# Side-chain swaps in a minibinder for an Lrp/AsnC regulator

The starting design is a 64-residue minibinder that lays its second helix across a helix and neighbouring strands of its target, an Lrp/AsnC family transcriptional regulator from Actinomycetota.

Target: MYSYGRVREGEASFLGGETVKAFVLIKVEPGKIREAFEAISGMRSVVETYCITGPDDIIAVLESDDAKGVSEVVIADLHDVQGIKGTDTRIVVELP

Starting binder: SPYDGYDPYLKEAKNLGATRDQMIDFLAAVLEAIIAFQKGEINEKELLKRFKEAFEETVKKVLQ

Binder residues Ile24, Leu27, Ala28 and Leu31 rest along the target's helical stretch from Ala67 to Ile75. Leu31 also reaches target Ile91, while binder Ile35 and Gln38 meet target Val20 and Val93. Salt bridges join binder Arg20, Asp25 and Lys39 to target Asp80, Lys68 and Glu18, respectively.

All structures and binding outcomes here are computed predictions, not measurements. Each trial is compared with the baseline, the best design so far.

## 1. M23V

Suppose M23V enters the binder: what happens to binding? It probably weakens, so the baseline stands. Met23, on the second helix, only grazes target Ser71 and Ile75. With valine, the binder cannot be placed reliably, so contacts offer no explanation.

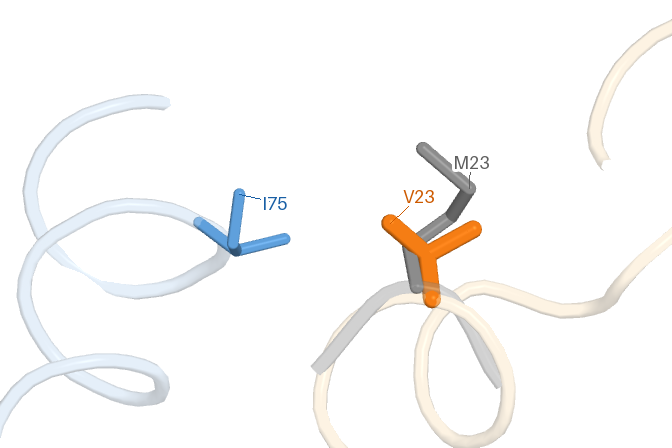
M23V beside target Ile75, with the old side chain gray, the new one orange and the target's residues blue. In every panel, a dashed line is a polar contact in that particular model; the text counts only contacts that most of the models share.

## 2. L27F

What is the call on L27F: keep, cut or indifferent? Keep; predicted binding improves greatly, and Phe27 joins the baseline. Like leucine, it lies against target Ser71, Val74 and Ile75, but its larger ring may fill this mostly nonpolar patch better. Binder Leu31 also gains contact with target Ser71, and binder Glu32 with target Ala67.

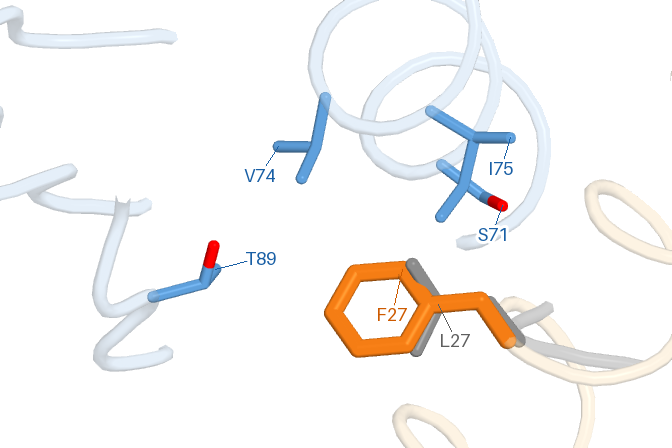
L27F with target Ser71, Val74, Ile75 and Thr89.

## 3. Y3T

Would you expect Y3T to loosen the binder's hold? No, the predicted hold tightens, and Thr3 is carried forward. On the first helix, Tyr3 has no consistent partner, whereas threonine brushes target Arg90. Binder Asp4 gains a salt bridge to that arginine, perhaps because its smaller neighbour leaves room.

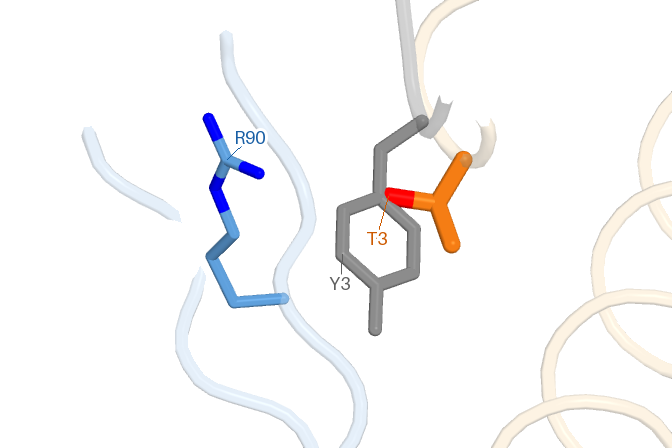
Y3T near target Arg90.

## 4. L31S

If L31S is introduced, how does binding respond? It likely weakens sharply, so Leu31 stays. This second-helix leucine spans target Val70, Ser71 and Ile91, where helix meets strand. Serine only skims target Ala67 and Ile91, and is probably too small and polar to cover this surface.

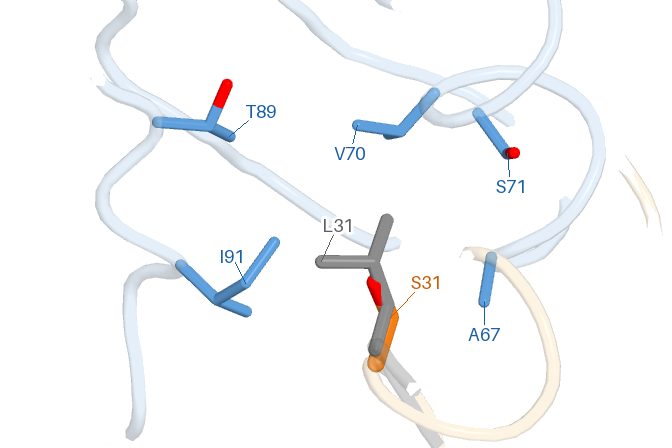
L31S among target Ala67, Val70, Ser71, Thr89 and Ile91.

## 5. L31Q

Keep, cut or indifferent on L31Q? Cut; predicted binding is far worse. Leucine's fit against target Val70, Ser71 and Ile91 gives way to a complex with no dependable arrangement. Glutamine has bulk that serine lacks, which suggests that nonpolar character matters here as well as size.

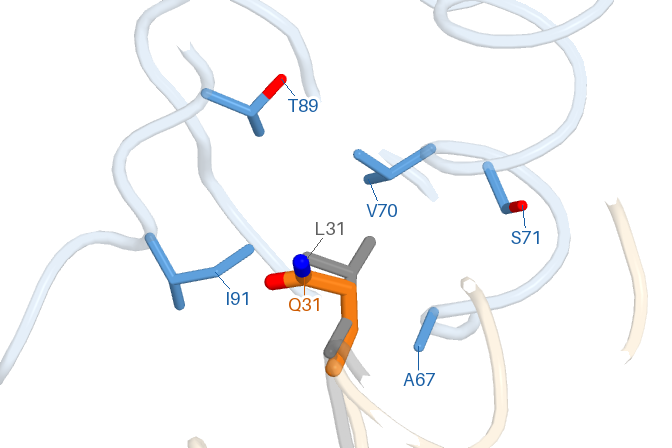
L31Q among target Ala67, Val70, Ser71, Thr89 and Ile91.

## 6. F27S

Does F27S loosen the hold on the target? Yes, the modelled hold loosens greatly, and Phe27 remains. The swap removes the ring covering target Ser71, Val74 and Ile75, and the binder's placement becomes uncertain. Losing so much hydrophobic surface at the centre is a plausible cause.

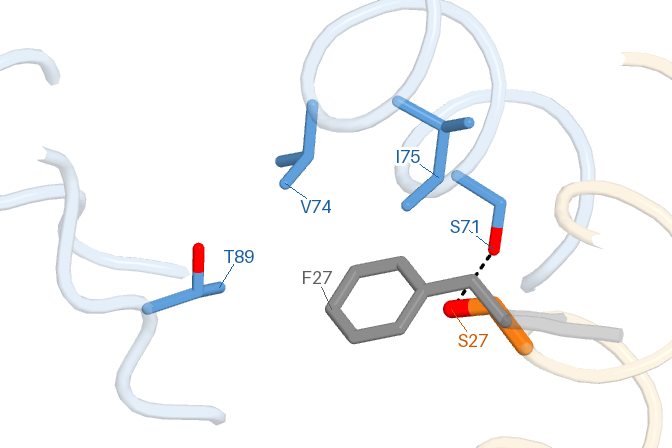
F27S with target Ser71, Val74, Ile75 and Thr89.

## 7. M23Y

Suppose the binder takes M23Y: what follows? Binding probably weakens, so Met23 stays. Tyrosine presses more fully against target Ile75 than methionine does, but binder Ala28 loses a backbone hydrogen bond to target Ser71. The rigid ring may nudge the helix out of position.

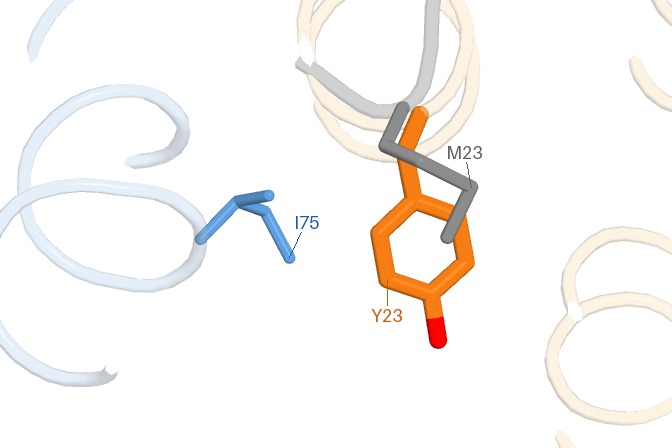
M23Y beside target Ile75.

## 8. D7K

Is D7K one to keep, cut or shrug at? Keep; computed binding improves, and Lys7 enters the baseline. Asp7, on the first helix, makes no lasting contact. Lysine forms a salt bridge with target Asp88, apparently outweighing its closeness to the target's positive Arg90. Elsewhere, binder Phe27 gains contact with target Thr89, while binder Ile35 loses touch with target Ile91.

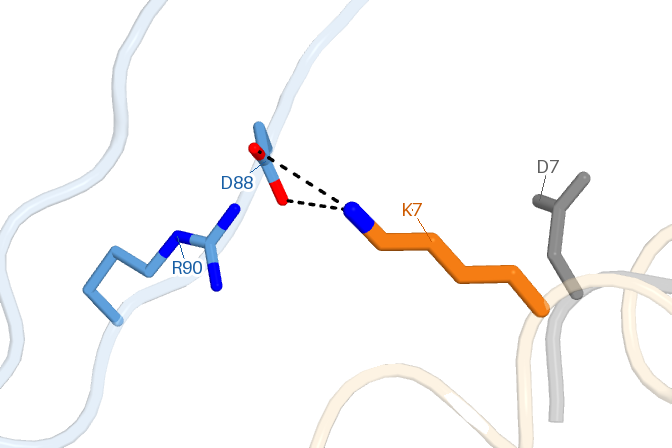
D7K near target Asp88 and Arg90.

## 9. L10K

Would L10K loosen the binder's grip? No, the predicted grip is about the same, and the baseline keeps Leu10. Either side chain at this first-helix position only grazes target Ile75, so its chemistry probably counts for little at the interface.

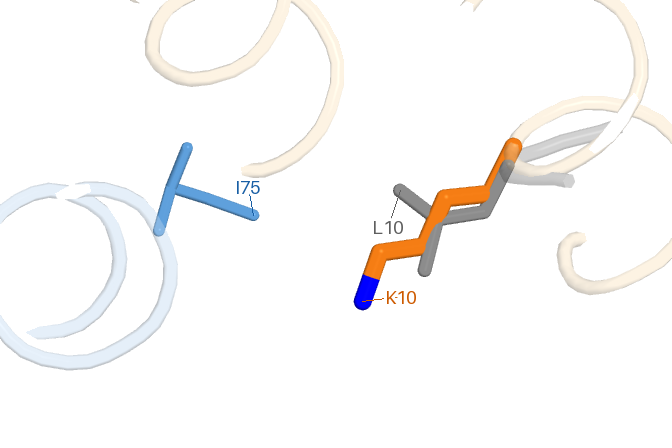
L10K beside target Ile75.

## 10. F27Y

What happens to binding with F27Y? It probably weakens, so Phe27 stays. Tyrosine still meets target Ser71, Val74 and Ile75 but loses Thr89. Binder Asp4 no longer sits near the like-charged target Asp88, yet any relief seems insufficient. The added hydroxyl may be hard to accommodate in a largely nonpolar site.

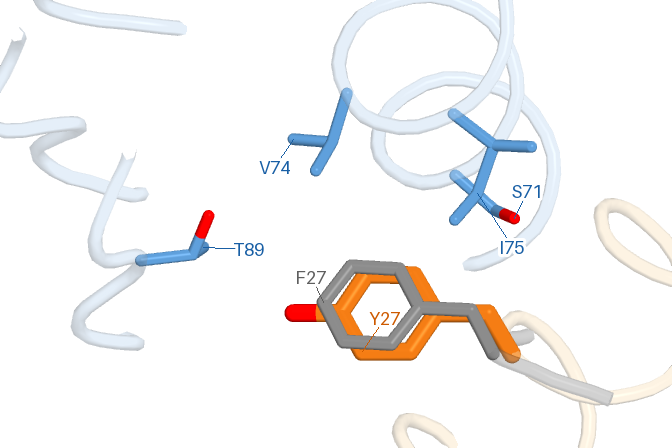
F27Y with target Ser71, Val74, Ile75 and Thr89.

## 11. M23W

What is your call on M23W? Cut; predicted binding worsens. Tryptophan turns methionine's light touch on target Ile75 into fuller contact, which does not explain the decline. Since valine, tyrosine and tryptophan all fall short, the position may prefer a flexible, unbranched chain.

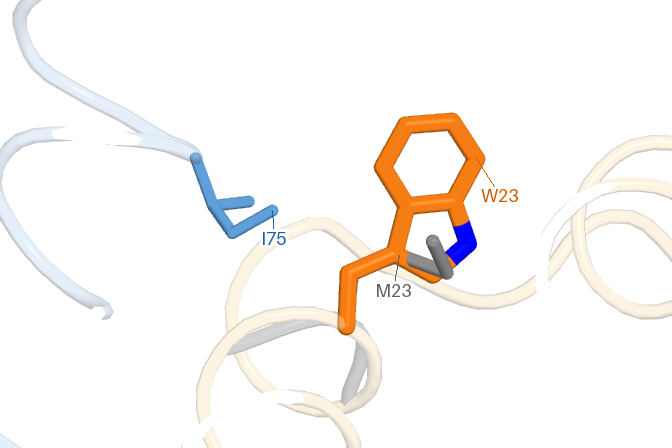
M23W beside target Ile75.

## 12. D25E

Would you expect D25E to loosen the hold? No, the computed hold is essentially unchanged, and Asp25 stays. Both acids reach from the second helix to form a salt bridge with target Lys68, whose flexible side chain can presumably absorb the difference in length.

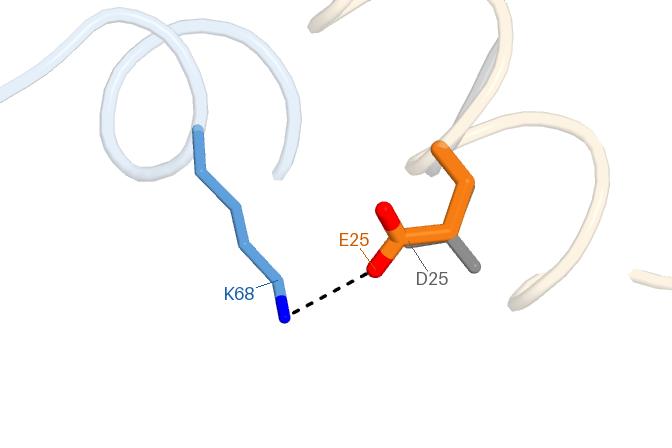
D25E facing target Lys68.

## 13. K7Y

Suppose K7Y goes in: how does binding fare? It likely weakens, leaving the baseline as it is. Tyrosine only brushes target Asp88, where lysine makes a salt bridge. Removing the like charge near target Arg90 seems not to repay that loss.

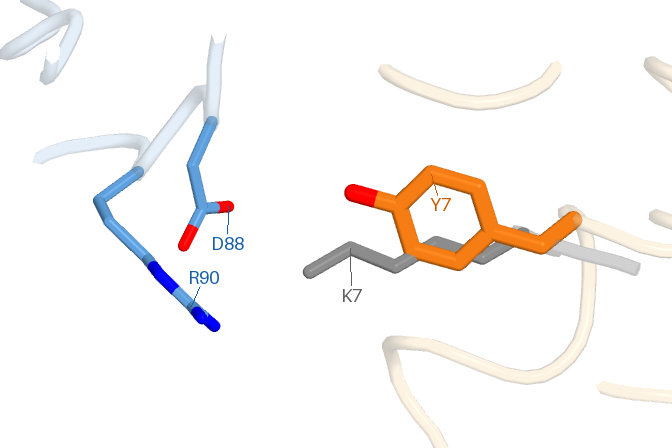
K7Y near target Asp88 and Arg90.

## 14. K7N

Keep, cut or indifferent on K7N? Cut; modelled binding worsens. Short, neutral asparagine gives up the bridge to target Asp88 and finds no stable partner. Aspartate, tyrosine and asparagine all trail lysine, pointing to the value of a positive charge with reach.

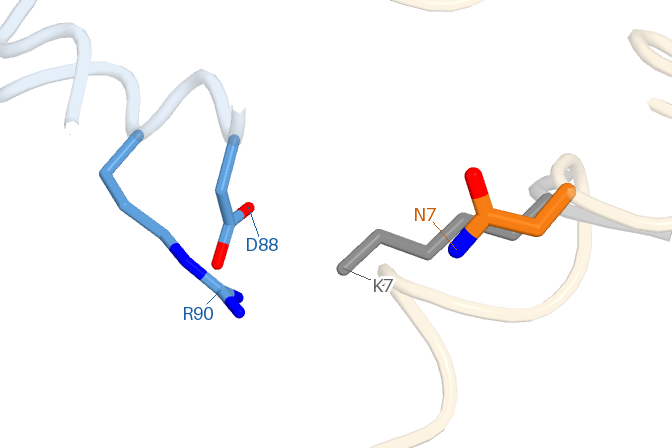
K7N near target Asp88 and Arg90.

## 15. R20K

Does R20K loosen the binder's grip? No, little change is predicted, and Arg20 remains. At this second-helix position, both residues lean on target Ala76 and pair with target Asp80. A long, positive side chain of either kind appears to serve.

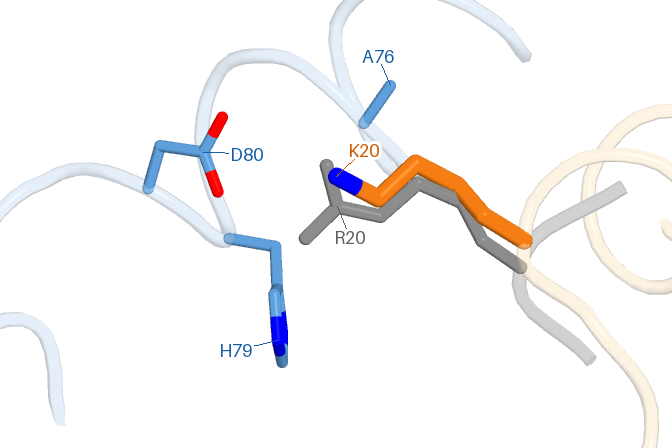
R20K with target Ala76, His79 and Asp80.

## 16. I24L

What would I24L do to binding? It would probably weaken it, so Ile24 stays. From the second helix, isoleucine nestles against target Lys68, Glu72 and Ile75. Leucine keeps only the Glu72 contact and the backbone hydrogen bond to target Ser71, and binder Asp25 loses its bridge to target Lys68. The two side chains are the same size, so their branching likely makes the difference.

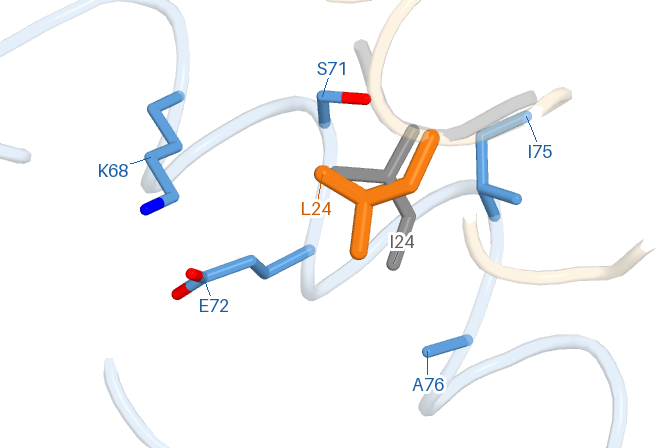
I24L among target Lys68, Ser71, Glu72, Ile75 and Ala76.

## The best design and what the target wants

The best design carries Y3T/D7K/L27F. It is predicted to bind far better than the start, with a confidently modelled interface.

Final binder: SPTDGYKPYLKEAKNLGATRDQMIDFFAAVLEAIIAFQKGEINEKELLKRFKEAFEETVKKVLQ

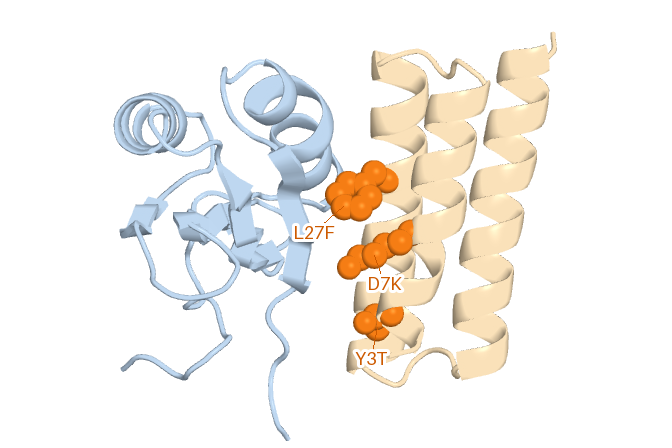
The whole final complex, with the target pale blue, the binder pale orange and the side chains of Y3T/D7K/L27F as orange spheres.

The predictions favor a hydrophobic core on the binder's second helix: phenylalanine at 27 against target Val74 and Ile75, leucine at 31 between target Val70 and Ile91, and isoleucine at 24 spanning target Lys68 to Ile75. Beside them, methionine is the best residue tried at 23.

Around that core, they favor complementary charges. Binder Lys7 pairs with target Asp88, and with threonine at 3, binder Asp4 pairs with target Arg90. Binder position 20 accepts arginine or lysine opposite target Asp80, position 25 accepts either acid opposite target Lys68, and position 10 tolerates leucine or lysine.

Above all, the predictions argue against serine at binder position 27 and polar residues at 31. They also disfavor tyrosine at 27, leucine at 24, valine or large rings at 23, and losing the positive charge at 7.